Designing a nanobody against a viral DNMP kinase

Charged side chains are comfortable in water, so a binder that covers them must offer something in return. That is the problem posed by this site on DNMP kinase from an unclassified Caudoviricetes virus, where aspartates lie among aromatic rings, amides and exposed backbone. Nothing here is measured: every structure and every effect on binding is a model's prediction.

Target sequence: MIVGLIGYKNAGKTQITQAFRGLYPELPVRMIGFSNPLYKMLGVLGITEDEIQDKPNRNTPHPKLGGKSIQFALNSLGTDWGRKMIHENIWTDRAMDDAQSHLINFADNVRFPNEFDAVIDRDGLTVAIINPNVCDDGTAPEAHIADLQEQADYKLFNDPAKKSLNDCANELYQAIIQFRLNKCRTTKSFTLEV

Starting nanobody: EVQLVESGGGVVQPGGSLRLSCAASGFTYTTLISYWYRQAAGIERELIARITFSGSTRYVDSVKGRFTISRDNSENTMYLQMNSLRAEDTGLYYCAKRVKRGGILAITIWGQGTLVTVSS

Numbering is sequential along each chain, without an antibody scheme. At the start, the binder's CDR2 faces the target helix bearing Asp117, Ile120 and Asp121, while CDR3 lies against target Asp153, Tyr154 and Phe179. All edits are to the binder, and each variant is built from and compared with the best design so far, called the reference.

Does Ser56→Ala/Arg58→Leu/Thr108→Ser leave binding unchanged?

Prediction: No, binding goes down sharply, and the variant has no reliable placement on the target. In the reference, Arg58 in CDR2 forms a salt bridge with target Asp121, whereas binder Ser56 and Thr108 only graze the surface. Leucine cannot pair with a carboxylate, which is a plausible cause, though the edits are not separated.

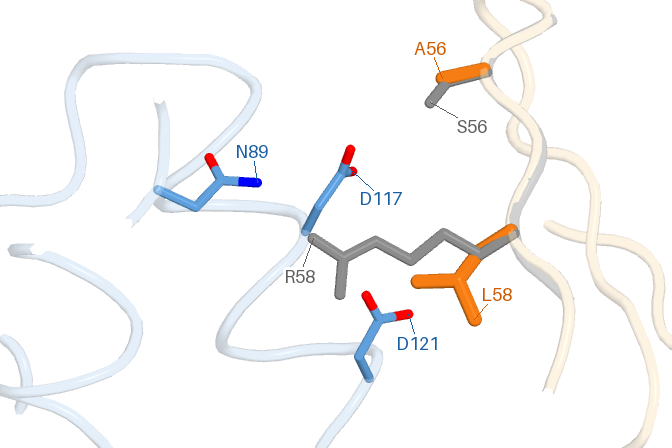
Arg58→Leu and Ser56→Ala are overlaid on the reference pose near target Asp117 and Asp121, with old side chains gray, new ones orange and target residues blue. The close-ups each come from a single predicted structure, whose polar contacts are dashed; the description keeps to bonds found in a majority of the models.

Does Leu32→Thr/Arg50→Ile/Arg98→Tyr raise, lower or preserve binding?

Prediction: It lowers binding greatly, leaving no trustworthy pose. In the reference, Arg50 in CDR2 pairs with target Asp117 and Asp121, Arg98 in CDR3 pairs with target Asp123 and Asp153, and Leu32 in CDR1 rests on target Gln151. The neutral replacements probably leave these acidic patches poorly compensated.

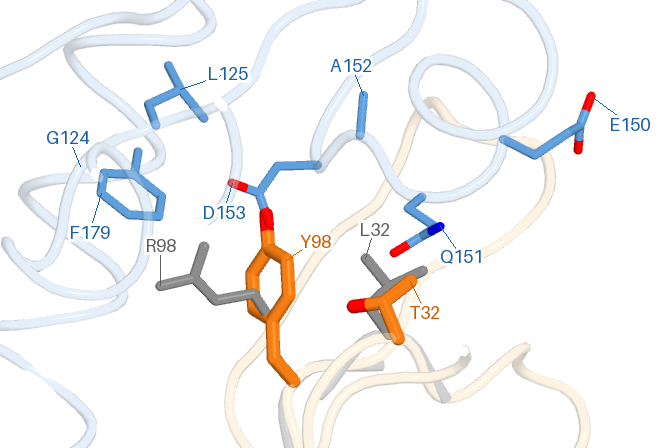
Arg98→Tyr and Leu32→Thr are overlaid on the reference pose near target Gln151, Asp153 and Phe179.

Would one expect Arg98→Gly/Gly103→Glu to bind less well than the reference?

Prediction: Yes, much less well, with no dependable pose. Besides its salt bridges, binder Arg98 hydrogen-bonds to the backbone of target Gly124 and lies against target Phe179. Glycine has no side chain for these jobs. Position 103 only brushes target Tyr154, but glutamate there may add unwelcome negative charge.

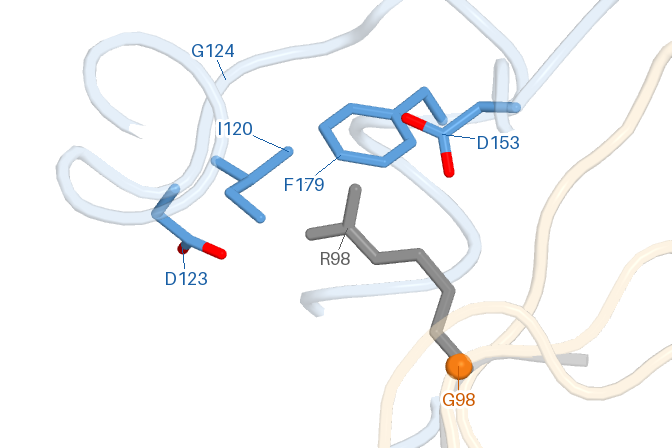
Arg98→Gly is overlaid on the reference pose near target Asp123, Gly124, Asp153 and Phe179.

Does Arg58→Lys/Leu105→Val reduce affinity for the target?

Prediction: No, it raises it, and this variant becomes the reference. Lysine keeps the salt bridge to target Asp121. In CDR3, the shorter Val105 trades contact with target Asp153 for Ala175 while staying against Tyr154, Gln178 and Phe179, and binder Ile107 now meets target Asn182. Valine may fit this largely nonpolar patch better, although either edit could be responsible.

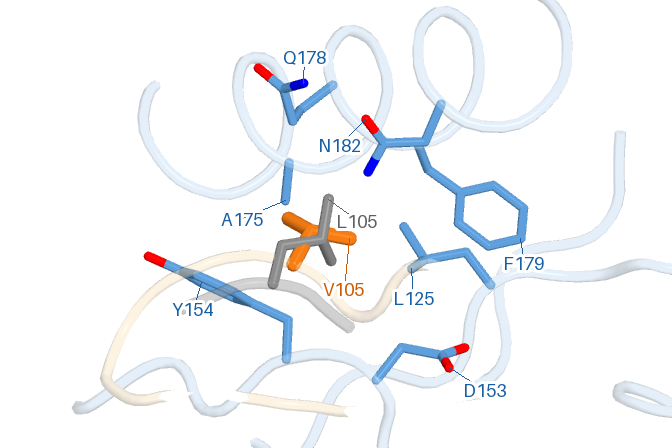
Leu105→Val is shown with target Tyr154, Ala175, Gln178 and Phe179.

Would Leu32→Ser/Arg50→Asn/Thr108→Ala help or hurt the interaction?

Prediction: It would hurt badly, and no convincing complex emerges. Asparagine is polar but lacks the charge and reach that binder Arg50 uses to engage target Asp117 and Asp121. Removing the leucine beside target Gln151 may contribute, while binder Thr108 has little contact to lose.

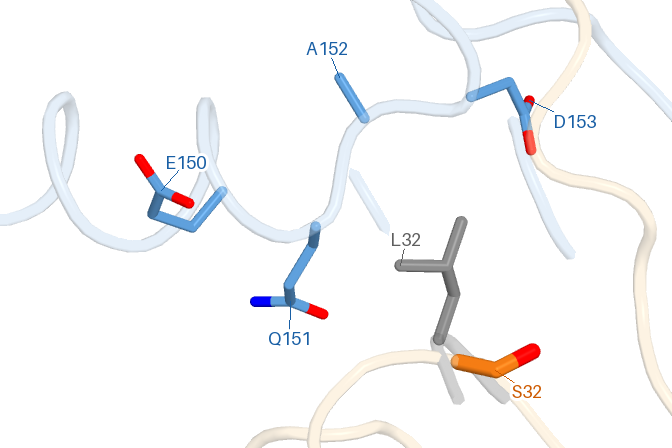
Leu32→Ser is overlaid on the reference pose near target Glu150, Gln151 and Ala152.

Does Tyr29→Arg/Arg50→Tyr/Ile107→Leu leave binding unchanged?

Prediction: No, binding falls steeply, and the pose is uncertain. Position 50 again loses its charge, and the side chain against target Asn182 changes shape. Binder Tyr29 has no lasting target contact, so an arginine there is probably in the wrong place to compensate.

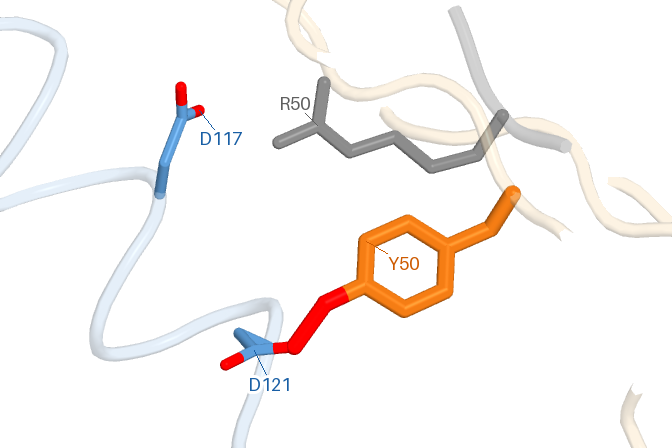
Arg50→Tyr is shown with target Asp117 and Asp121.

Does Tyr35→Trp/Arg50→Pro/Lys100→Asp raise, lower or preserve binding?

Prediction: It lowers binding greatly, with no reliable placement. In the reference, binder Tyr35 skims target Ile120, and binder Lys100 hydrogen-bonds to the backbone of target Ala152, close to the like charge of target Lys155. Aspartate might ease that repulsion but cannot donate the hydrogen bond. Proline removes the charge at 50 and may also distort the backbone.

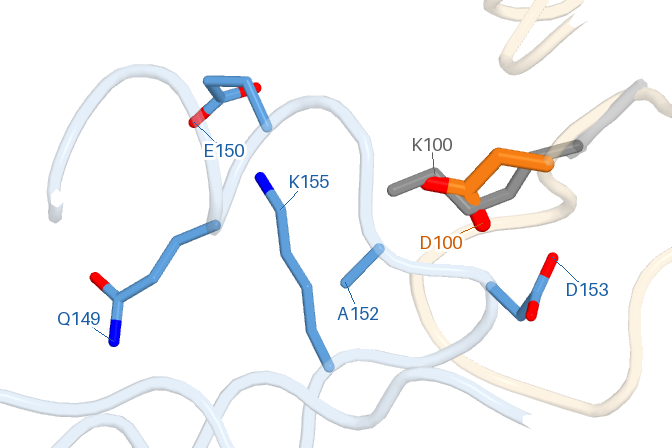
Lys100→Asp is overlaid on the reference pose near target Glu150, Ala152 and Lys155.

Would one expect Arg101→Glu/Val105→Leu to bind less well than the reference?

Prediction: Yes, weaker binding is expected. Leucine at 105 returns to target Asp153 and gives up Ala175. Position 101 has no steady contact before or after, so the contacts point to 105, though the charge reversal could act at a distance.

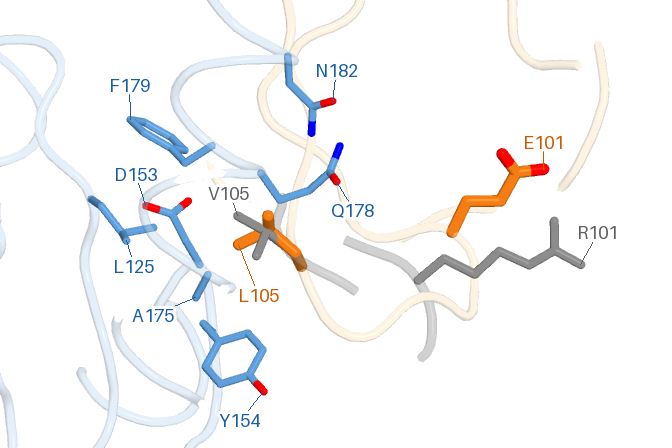
Val105→Leu and Arg101→Glu are shown with target Asp153, Tyr154, Ala175 and Phe179.

Does Thr52→Arg/Phe53→Glu reduce affinity?

Prediction: No, it raises it, and both CDR2 edits carry forward. Where threonine hardly reaches target Asp117, arginine forms a salt bridge with it, lies against target Phe116 and Ile120, and hydrogen-bonds to target Gln151. Glutamate at 53 gives up the phenylalanine's contact with that glutamine. The arginine's long stem and charged tip probably outweigh this loss.

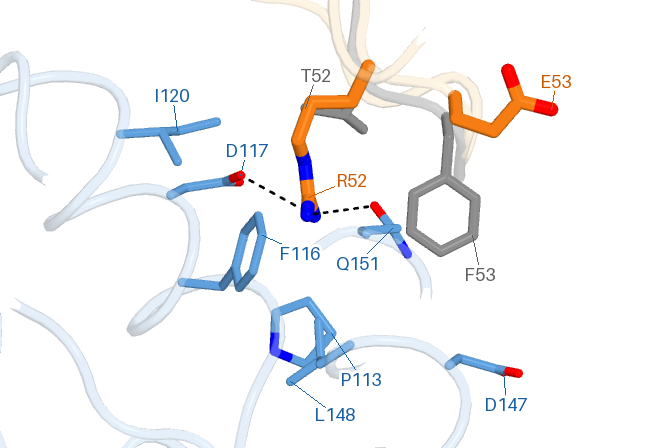
Thr52→Arg and Phe53→Glu are shown with target Phe116, Asp117, Ile120 and Gln151.

Would Arg50→Tyr/Arg52→Tyr/Ala106→Arg help or hurt?

Prediction: It would hurt severely, leaving no credible pose. Target Asp117 loses its arginine partners. Binder Ala106 sits close against target Asp153, with its backbone hydrogen-bonded to that residue and to target Asn182, so a bulky arginine there may also cause crowding.

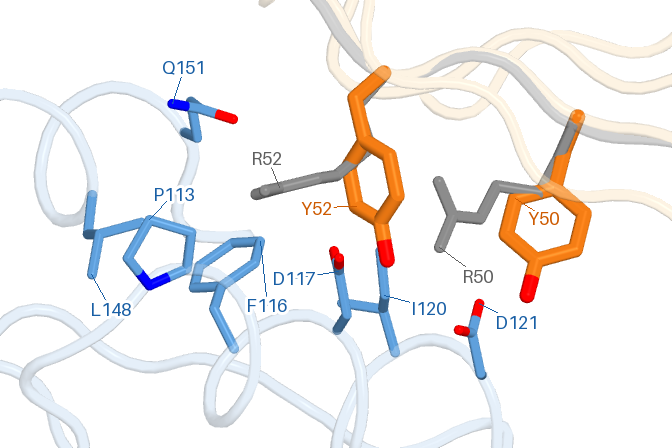
Arg52→Tyr and Arg50→Tyr are overlaid on the reference pose near target Phe116, Asp117 and Asp121.

Does Ser54→Thr/Val105→Leu leave binding unchanged?

Prediction: No, binding goes down, even though binder Arg52 gains packing against target Asp117. Either residue at 54 only grazes target Gln151, while leucine at 105 again exchanges target Ala175 for Asp153. A repeated loss with a different companion edit strengthens the inference that valine fits better.

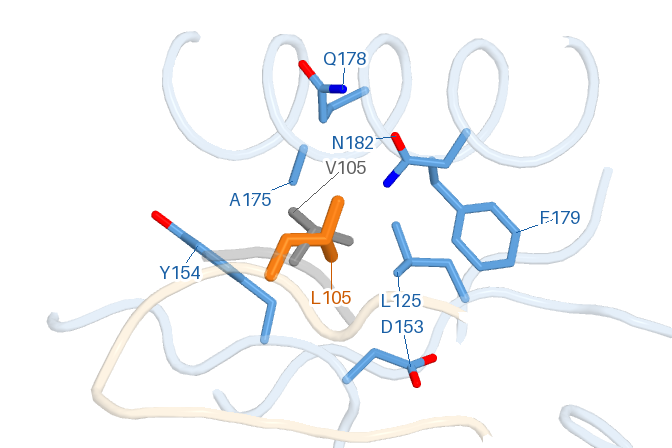
Val105→Leu is shown with target Asp153, Tyr154, Ala175 and Phe179.

Does Ile33→Val/Ile104→Leu/Ile107→Trp raise, lower or preserve binding?

Prediction: It raises binding, making this the new reference. Tryptophan rests on target Asn182, as isoleucine does, and the backbone of binder Val105 gains a hydrogen bond to that asparagine. Binder Val33 draws back from target Ile120, and binder Leu104 stays peripheral. Elsewhere in the binder, Arg52 shifts its packing from target Ile120 to Asp117, and Arg98 loses packing against target Asp153. These mixed changes do not clearly explain the gain.

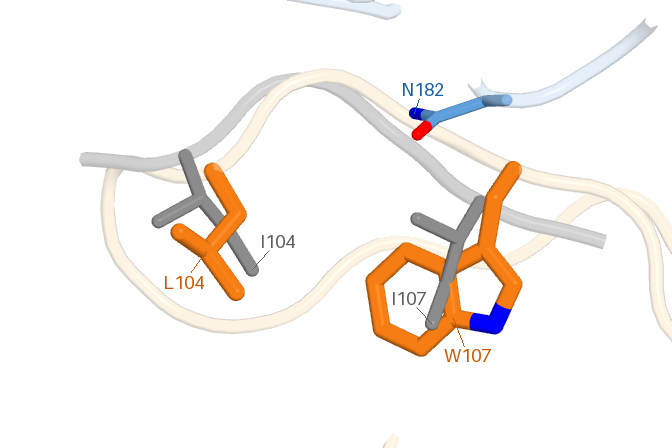
Ile107→Trp and Ile104→Leu are shown with target Asn182.

Would one expect Arg98→Tyr/Leu104→Ile to bind less well than the reference?

Prediction: Yes, far less well, with no settled pose. Position 104 only skims target Asp153 and Tyr154, so suspicion falls on 98. Tyrosine could in principle lie against target Phe179, but it cannot replace the salt bridge to target Asp153.

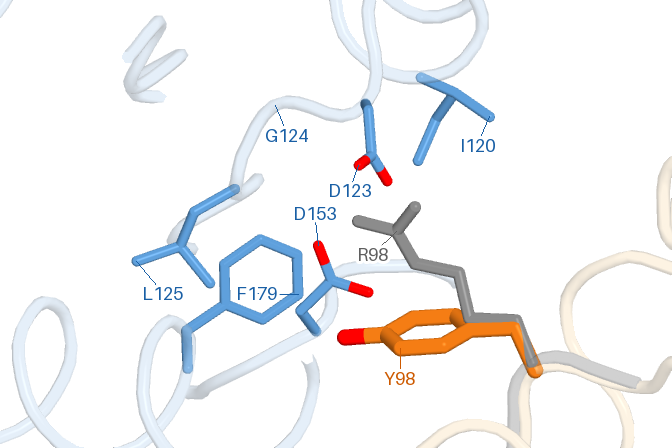
Arg98→Tyr is overlaid on the reference pose near target Gly124, Asp153 and Phe179.

Does Arg52→Lys/Ser56→Ile/Arg98→Lys reduce affinity?

Prediction: Yes, it reduces it, and the pose shifts. Both lysines keep their salt bridges, but binder Lys52 packs against target Ile120 instead of Phe116 and Asp117, and binder Lys98 loses target Gly124 and Phe179. Isoleucine at 56 also forfeits the hydrogen bond that serine now makes to target Asp117. Keeping the charges is apparently not enough, and arginine's flat, hydrogen-bonding tip or serine's hydroxyl may matter too.

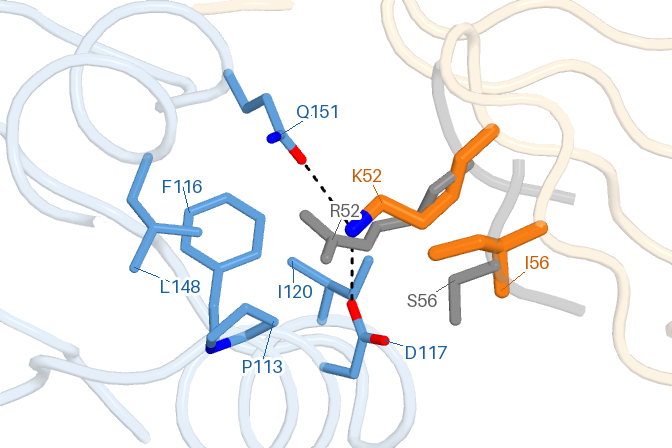
Arg52→Lys and Ser56→Ile are shown with target Phe116, Asp117, Ile120 and Gln151.

Would Glu53→Trp/Arg101→Glu/Trp107→Ile help or hurt?

Prediction: It would hurt greatly. Tryptophan at 53 finds new contact with target Phe116, Leu148 and Gln151, but the pose moves, binder Arg52 loses target Phe116 and Gln151, and binder Ser56 loses its bond to target Asp117. The ring may compete with the arginine for the same surface. The other edits could contribute, although 107 still touches target Asn182 and 101 remains without steady contact.

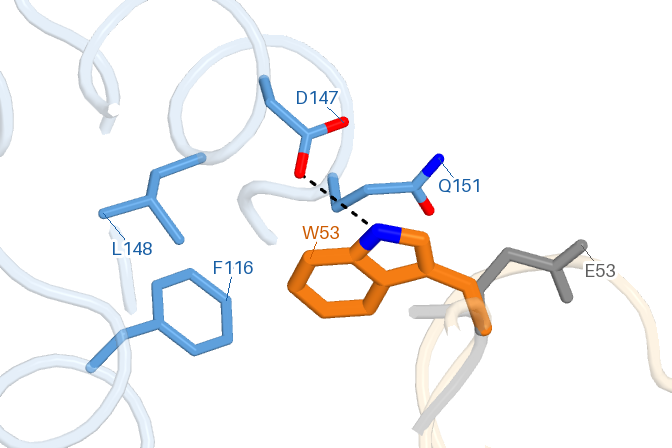
Glu53→Trp is shown with target Phe116, Leu148 and Gln151.

The best design carries Ile33→Val/Thr52→Arg/Phe53→Glu/Arg58→Lys/Ile104→Leu/Leu105→Val/Ile107→Trp. It is predicted to bind far better than the start, and its interface is modelled with confidence.

Final sequence: EVQLVESGGGVVQPGGSLRLSCAASGFTYTTLVSYWYRQAAGIERELIARIRESGSTKYVDSVKGRFTISRDNSENTMYLQMNSLRAEDTGLYYCAKRVKRGGLVAWTIWGQGTLVTVSS

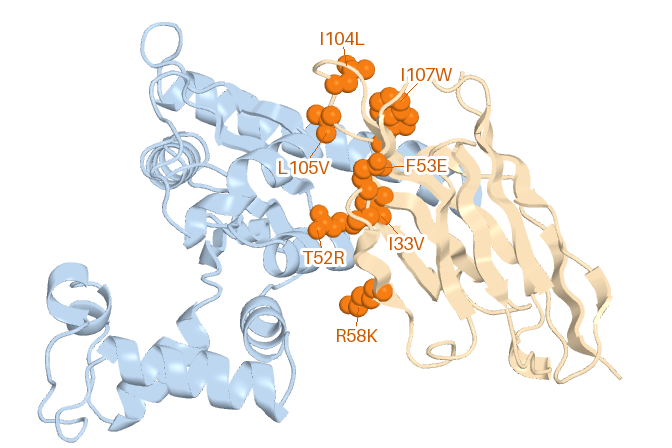
The whole final complex is shown with the target pale blue, the binder pale orange and side chains that differ from the start as orange spheres.

The predictions favor positive charges placed directly against the target's aspartates: binder Arg50 at target Asp117 and Asp121, binder Arg52 at target Asp117, binder Lys58 at target Asp121, and binder Arg98 at target Asp153. Arginine appears preferable to lysine at 52 and 98, where it also meets aromatic rings, though those edits are only tested together. Hydrogen bonds from binder Ser56 and Lys100 and packing from binder Leu32 support this arrangement.

Along CDR3, the predictions favor a compact valine at 105, a small residue at 106 whose backbone pairs with the target's strand, and, less certainly, tryptophan at 107. They argue against neutral replacements at 50, 58 and 98, against leucine at 105, and against a tryptophan at 53 that may gain contact at its neighbors' expense.